Q: The target is a type II toxin-antitoxin system PemK/MazF family toxin from an unclassified Sphingomonas: MIVVGVSKRAAAQKPRPFLVVQSDVFSDHATISLCPLTSVMSDTNLFRVSLEASPETGLDRDSEIQVDKLETLDRNEIVKIIGTIPITTMTRVDDALRRWLEL

The starting antibody Fv, with heavy (HC) and light (LC) chains each numbered sequentially, is: VH: EVQLVESGGGLVQPGRSLRLSCTTSGFEFSDYHMSWFRQAPGKGLEWVGFIRTKSQSSTAEYAAFVKGRFTISRDDSRSIAYLQMTSLKPEDTAVYYCSRREIYFHYYMYWGQGTLVTVSS VL: DILMTQTPLSLSVTPGQPASISCKSSQSLLNKYGNTMLYWYLQKPGQSPQLLIYEASNRASGVPERFSGSGSGTDFTLKIRRVEAEDVGVYYCMQQLQFPLTFGQGTKVEIK

Folding the sequences together gives this model.
Amino acid sequence: MIVVGVSKRAAAQKPRPFLVVQSDVFSDHATISLCPLTSVMSDTNLFRVSLEASPETGLDRDSEIQVDKLETLDRNEIVKIIGTIPITTMTRVDDALRRWLEL
Amino acid sequence: EVQLVESGGGLVQPGRSLRLSCTTSGFEFSDYHMSWFRQAPGKGLEWVGFIRTKSQSSTAEYAAFVKGRFTISRDDSRSIAYLQMTSLKPEDTAVYYCSRREIYFHYYMYWGQGTLVTVSS
Amino acid sequence: DILMTQTPLSLSVTPGQPASISCKSSQSLLNKYGNTMLYWYLQKPGQSPQLLIYEASNRASGVPERFSGSGSGTDFTLKIRRVEAEDVGVYYCMQQLQFPLTFGQGTKVEIK
Repeated sequence: MIVVGVSKRAAAQKPRPFLVVQSDVFSDHATISLCPLTSVMSDTNLFRVSLEASPETGLDRDSEIQVDKLETLDRNEIVKIIGTIPITTMTRVDDALRRWLEL
Repeated sequence: EVQLVESGGGLVQPGRSLRLSCTTSGFEFSDYHMSWFRQAPGKGLEWVGFIRTKSQSSTAEYAAFVKGRFTISRDDSRSIAYLQMTSLKPEDTAVYYCSRREIYFHYYMYWGQGTLVTVSS
Repeated sequence: DILMTQTPLSLSVTPGQPASISCKSSQSLLNKYGNTMLYWYLQKPGQSPQLLIYEASNRASGVPERFSGSGSGTDFTLKIRRVEAEDVGVYYCMQQLQFPLTFGQGTKVEIK
């Protein structure tokens, strides 16, 4: 699930896209674990996963999921759900998370 | 400052062609989908069509009344969107507006001032 | 196509009094993520349209607090708590659930 969030702690407080990576089993928690998205492409980062812009993702620009920047937002910092990612992309995110966390 | 300026309107005879331009500045044009809207004199707003970003292959959507007569295109290197109109009819007489679709929220906040197209004998 | 029906089509209001505009859609405007794809615009005389309300109830940046939107499904309302002279113009609802994007007929608001 791709959401737009605004961190109250960030200096700019600009809306940013995130991929929710928290299990649905824990959906009633006060905080949400997510990976930020960026449109600034990287050639060499093993912990970036490419994601195409599409109506399904809700993205207007092609992006990368920054798995190595896993973070937590409060539920009230989530503004809206804008889309979803393909299952194949989520599989790559899962693999990148396992590598990042040595699981 | 975000700016959108429509141009190319004027008086044309039925059956003729006209190309409208939406010249933009103050933002990265290639990041935004664009819509064209129109408003006949004394009438309501009407959506004309929509063109996606290059990341989404610059595909376009059109209102039914277009019926293949209009084509929306974009030139990202010049930050310009176009509305090519052909086989113009008197009912195409309107002020034509362009607006960018905002990133993430997808609403239309910034509009040009419009350009008048009059189709008359 | 989603038909959008506004009532009333014209409204005369004494300054400082409330105004209410109804918009009905021919089908639900709720998308699969729970967002209601209903938008309100104001076109002041001689001006381009300006966004007032997005997703049924959220004020766009710079829009005065006297404007509020409500509703869900197919029935929506724009309210102006105390109409001011600068609020004169034509109000449009628009849906963005699916192409083609469609507008209501407009509601002309005038000062008595």

A: All structures and binding effects here are predictions, not measurements, and may be mistaken.

Q: Would HC R101W with LC N35D make this a weaker binder?

A: Yes, it is predicted to be far weaker. In the parent sequence, HC Arg101 forms a salt bridge with target Asp60, and LC Asn35 hydrogen-bonds to the backbone of target Ile81. The variant has no reliable bound structure. Tryptophan lacks the positive charge and aspartate lacks the amide donor, so either could be responsible.

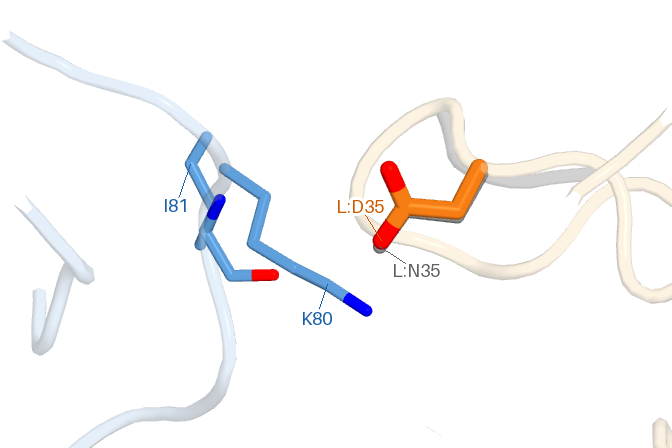
LC N35D overlaid on the parent's pose near target Lys80 and Ile81, with the old side chain gray, the new one orange and target residues blue. Only one of the repeated predictions is pictured each time, with dashes for its possible hydrogen bonds; a bond that most other predictions lack is treated as absent in the text.

Q: Is LC Y33L with LC E55P worth making?

A: Probably not; binding is predicted to fall sharply. LC Tyr33 lies against target Ile81 through Thr84, and LC Glu55 pairs with target Lys80. The variant cannot be placed with confidence. Proline removes the charge and constrains the backbone, while leucine offers less surface, but their effects cannot be separated.

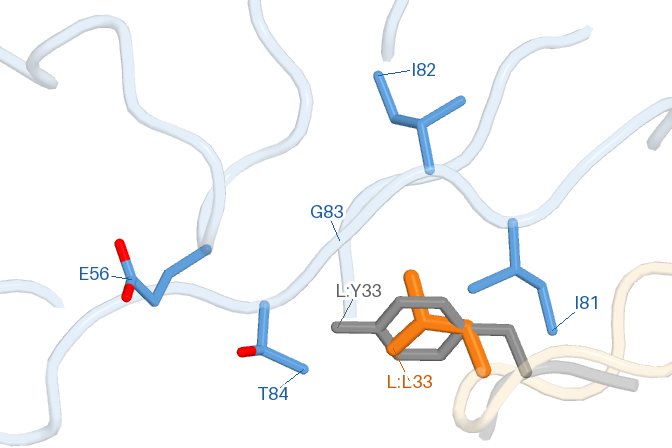
LC Y33L beside target Glu56, Ile81, Ile82, Gly83 and Thr84.

Q: Would you expect HC Q56T with HC Y104R to destabilise the complex?

A: Yes, the predicted loss is large. HC Gln56 touches target Ala53 and Ser54 and hydrogen-bonds to the Leu59 backbone. HC Tyr104 rests on target Val4 and Pro17. No dependable binding mode remains. Threonine may be too short, or arginine's charge may sit badly on that nonpolar patch.

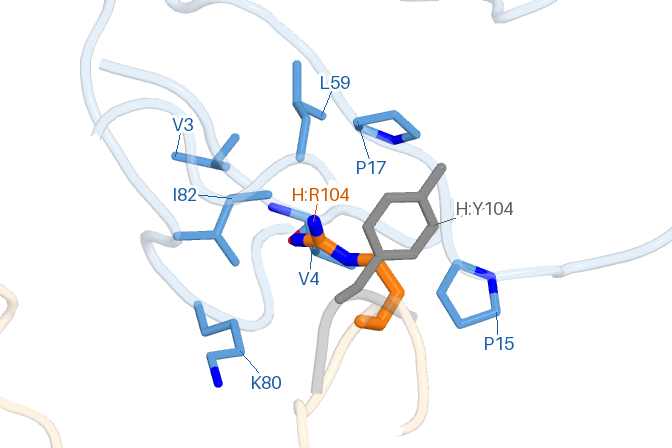
HC Y104R overlaid on the parent's pose near target Val4, Pro15, Pro17 and Ile82.

Q: How would HC Q56Y with HC Y107S change the interaction?

A: It is predicted to strengthen it. HC Tyr56 keeps glutamine's contacts, extends over target Pro55 and Asp60, and adds a hydrogen bond to the Ser54 backbone. HC position 107 makes no lasting contact with either side chain. Elsewhere, HC His33 settles against target Asp60 and the HC Tyr104 backbone bonds to target Lys80, while HC His106 leaves target Gly58. The ring's wider coverage is a plausible cause, though neither substitution is isolated. Both enter the parent sequence.

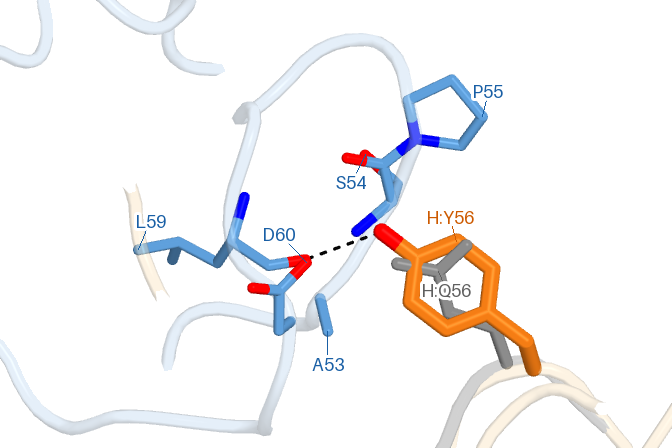
HC Q56Y against target Ala53, Ser54, Pro55, Leu59 and Asp60.

Q: Might LC N31D with LC M37L weaken binding?

A: Not weaker; stronger, in fact, by prediction. Neither position in CDR-L1 touches the target consistently, before or after, so the contacts do not explain the gain. Both substitutions are carried forward.

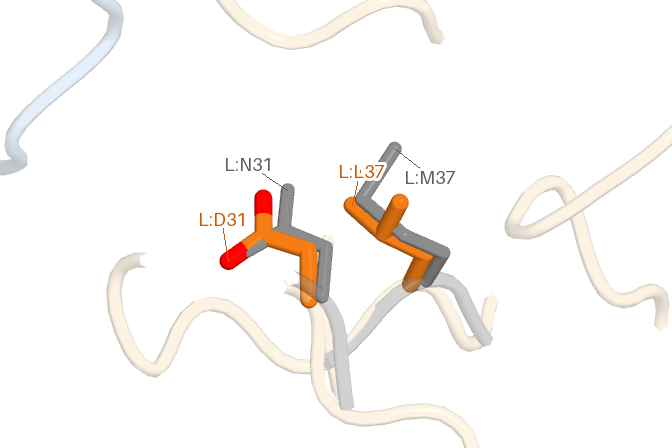
LC N31D and LC M37L, with no target residue near enough to draw.

Q: I'm thinking about LC N35D alone. Worth it?

A: Probably not; a steep drop in binding is predicted. LC Asn35 now leans on target Lys80 as well as bonding to the Ile81 backbone, and with aspartate no credible complex emerges. Despite the nearby lysine, the site seems to need a neutral amide, perhaps to donate a hydrogen bond to a backbone carbonyl. This substitution could have been enough to undo the first variant, which leaves HC R101W unjudged.

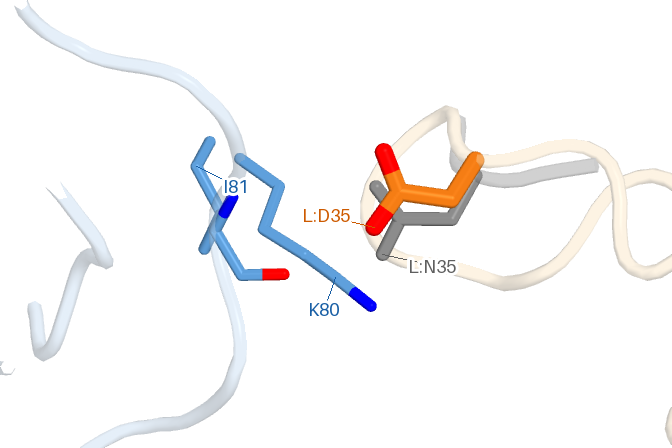
LC N35D overlaid on the parent's pose near target Lys80 and Ile81.

Q: Do you expect HC S55Q to destabilise the complex?

A: Yes, it is likely destabilised. HC Ser55, in CDR-H2, only grazes target Ala53, Asp60, Arg61 and Asp62, and glutamine just brushes Asp62. HC Ile103 gains contact with target Asp60, but HC His33 stops packing there and HC Thr53 loses its hydrogen bond to that residue's backbone. The longer side chain may push its neighbours out of position. The parent sequence keeps serine.

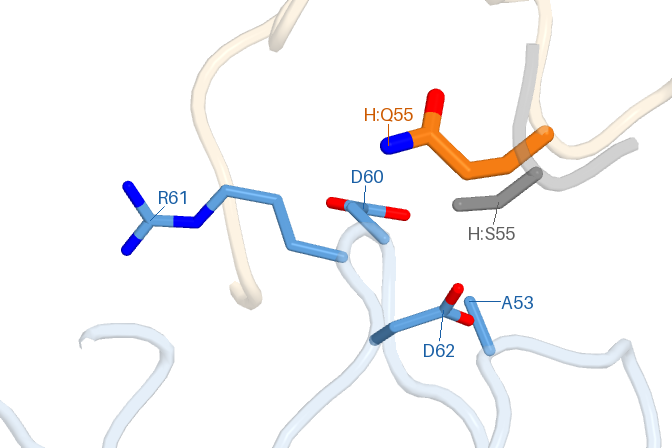
HC S55Q near target Ala53, Asp60, Arg61 and Asp62.

Q: What would HC F105W do to the interaction?

A: It would weaken it, according to the prediction. Both rings, in CDR-H3, sit against target Pro15, Val79 and Lys80, so the extra bulk finds no new partner. HC Ser55 gains a bond to the target's Asp62 backbone, but HC Ile103 loses contact with target Arg61, and LC Asn35 with target Lys80. Phenylalanine probably fills the space well enough, and it stays.

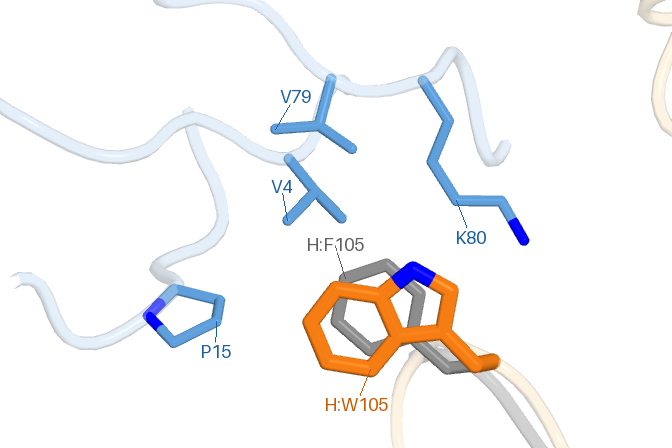
HC F105W beside target Val4, Pro15, Val79 and Lys80.

Q: Does HC Y104F with HC F105P make a weaker binder?

A: Yes, a much weaker one is predicted. HC Tyr104 covers target Val4 and Pro17, next to HC Phe105 on target Pro15, Val79 and Lys80, and the variant has no trustworthy pose. Removing a hydroxyl is a small change, whereas proline removes an aromatic ring and restricts the loop. That makes proline the likelier cause, though this pair cannot prove it.

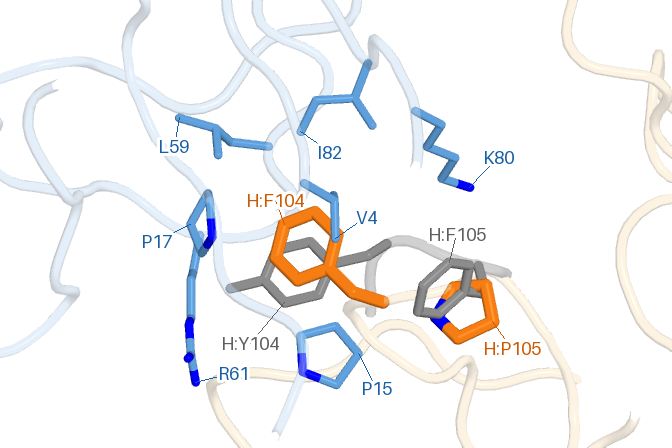
HC Y104F and HC F105P near target Val4, Pro15, Pro17, Lys80 and Ile82.

Q: Is HC Y104F worthwhile by itself?

A: Probably, yes. A gain in binding is predicted. HC Phe104 retains target Val4, Pro17 and the backbone bond to Lys80, and also reaches Pro15 and Ile82. Without the hydroxyl, the ring presumably fits this hydrophobic patch better. HC Ser55 also engages target Arg61 and the Asp62 backbone, while HC Ile103 leaves Arg61. The substitution joins the parent sequence, and the result points to proline as the problem in the previous variant.

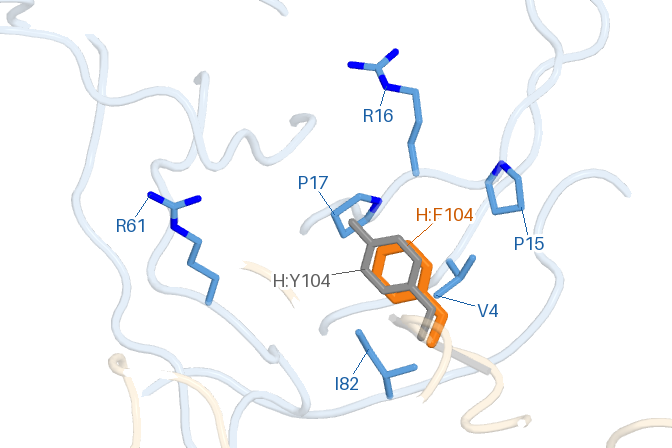
HC Y104F among target Val4, Pro15, Pro17 and Ile82.

Q: Would HC T53I destabilise the complex?

A: Yes, that is the prediction. HC Thr53 hydrogen-bonds to the backbone of target Asp60. Isoleucine has no hydroxyl and rests against target Arg61 instead. HC His33 also loses its packing on target Asp60, and HC Ser55 on Arg61. A small polar side chain appears to suit this spot, so threonine remains.

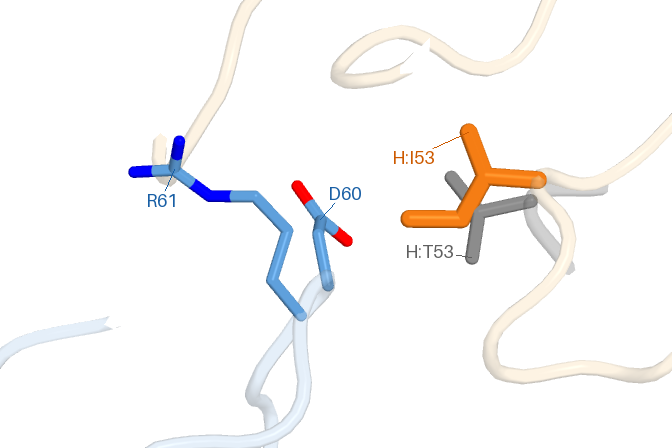
HC T53I beside target Asp60 and Arg61.

Q: How would HC Y56S with HC R101K affect the interaction?

A: It is expected to weaken it greatly. HC Tyr56 spans target Ala53 to Pro55 and bonds to the Ser54 and Leu59 backbones, while HC Arg101 pairs with target Asp60. The variant yields no convincing bound structure. Serine gives up most of that surface, and lysine keeps the charge but lacks arginine's reach and forked hydrogen bonding. Either or both may matter.

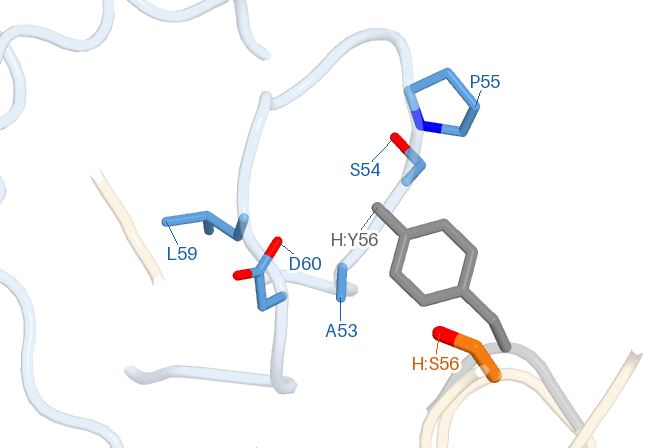
HC Y56S overlaid on the parent's pose near target Ala53, Ser54, Pro55, Leu59 and Asp60.

Q: Could you tell me whether LC Y33N weakens binding?

A: Not weaker, just about equivalent in the prediction. LC Tyr33 lies along target Ile81, Ile82 and Gly83. Asparagine loses Gly83 but adds a hydrogen bond to the Ile82 backbone, which may compensate. A ring seems unnecessary here, although the parent sequence keeps tyrosine.

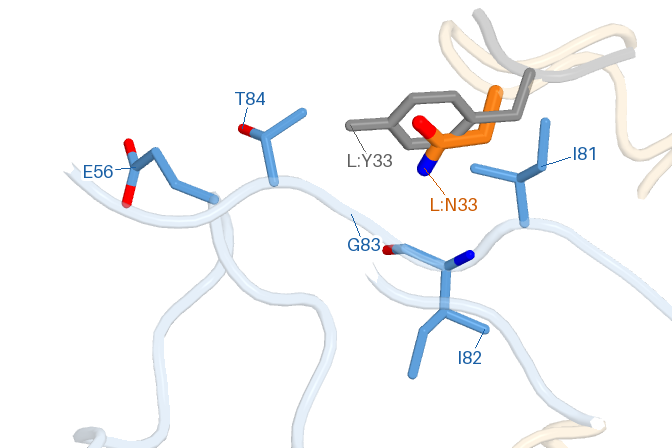
LC Y33N beside target Ile81, Ile82, Gly83 and Thr84.

Q: What about HC I103E? Worth it?

A: Probably, yes; binding is predicted to improve. HC Ile103 hardly reaches target Asp60, whereas glutamate forms a salt bridge with target Arg61. That arginine already pairs with HC Asp31, and a second acidic partner likely explains the gain. The substitution is carried forward.

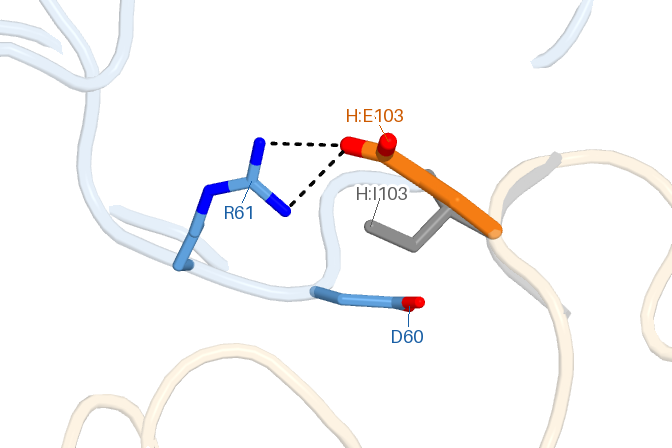
HC I103E near target Asp60 and Arg61.

Q: Would you expect HC Y56M to destabilise the complex?

A: No, its stability likely stays about the same. Methionine still covers target Ala53, Ser54 and Pro55, but loses tyrosine's contact with Asp60 and both backbone hydrogen bonds. HC Thr53 gains packing on target Asp60. This suggests that covering the loop matters more than those bonds. The parent sequence retains tyrosine.

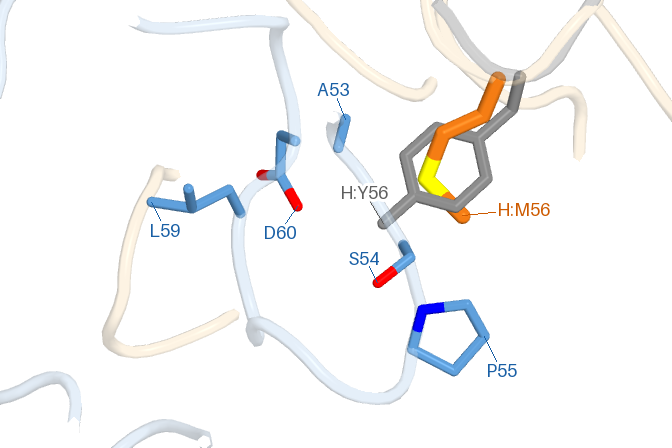
HC Y56M against target Ala53, Ser54, Pro55, Leu59 and Asp60.

Q: Which design is best overall?

A: The one carrying HC Q56Y, I103E, Y104F and Y107S with LC N31D and M37L. It has a confidently modelled interface and is predicted to bind far better than the starting antibody: VH: EVQLVESGGGLVQPGRSLRLSCTTSGFEFSDYHMSWFRQAPGKGLEWVGFIRTKSYSSTAEYAAFVKGRFTISRDDSRSIAYLQMTSLKPEDTAVYYCSRREEFFHSYMYWGQGTLVTVSS VL: DILMTQTPLSLSVTPGQPASISCKSSQSLLDKYGNTLLYWYLQKPGQSPQLLIYEASNRASGVPERFSGSGSGTDFTLKIRRVEAEDVGVYYCMQQLQFPLTFGQGTKVEIK

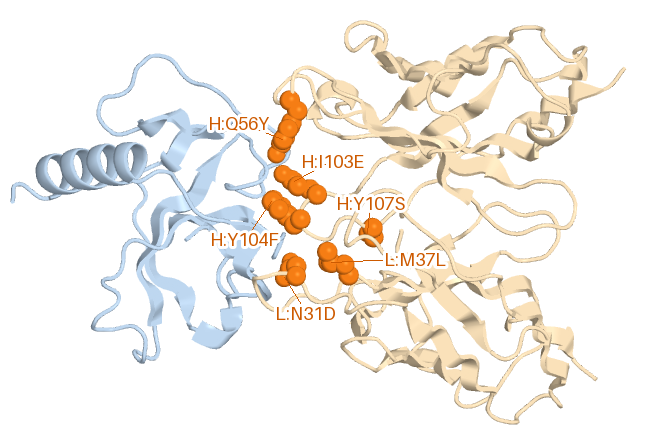
The final complex, with the target pale blue, the binder pale orange and side chains that differ from the start as orange spheres.

Q: What does this target want from a binder?

A: Around target Asp60 and Arg61, the predictions favor matching charges and compact polar neighbours. HC Arg101 and His33 meet Asp60, HC Asp31 and Glu103 meet Arg61, and HC Thr53 and Ser55 bond to the loop's backbone. Nearby, target Ala53 to Pro55 suits a sizeable side chain at HC 56, either tyrosine or methionine.

On the patch formed by target Val4, Pro15, Pro17, Val79 and Ile82, they favor phenylalanine at both HC 104 and HC 105. Along the target's Lys80 to Gly83 strand, the best design pairs LC Glu55 with the lysine, keeps a neutral amide at LC 35, and tolerates tyrosine or asparagine at LC 33.

They argue against aspartate at LC 35, tryptophan or proline at HC 105, isoleucine at HC 53 and glutamine at HC 55. Replacing HC Arg101 or LC Glu55, shortening HC 56 and putting arginine at HC 104 also look risky, though each appears only alongside another substitution.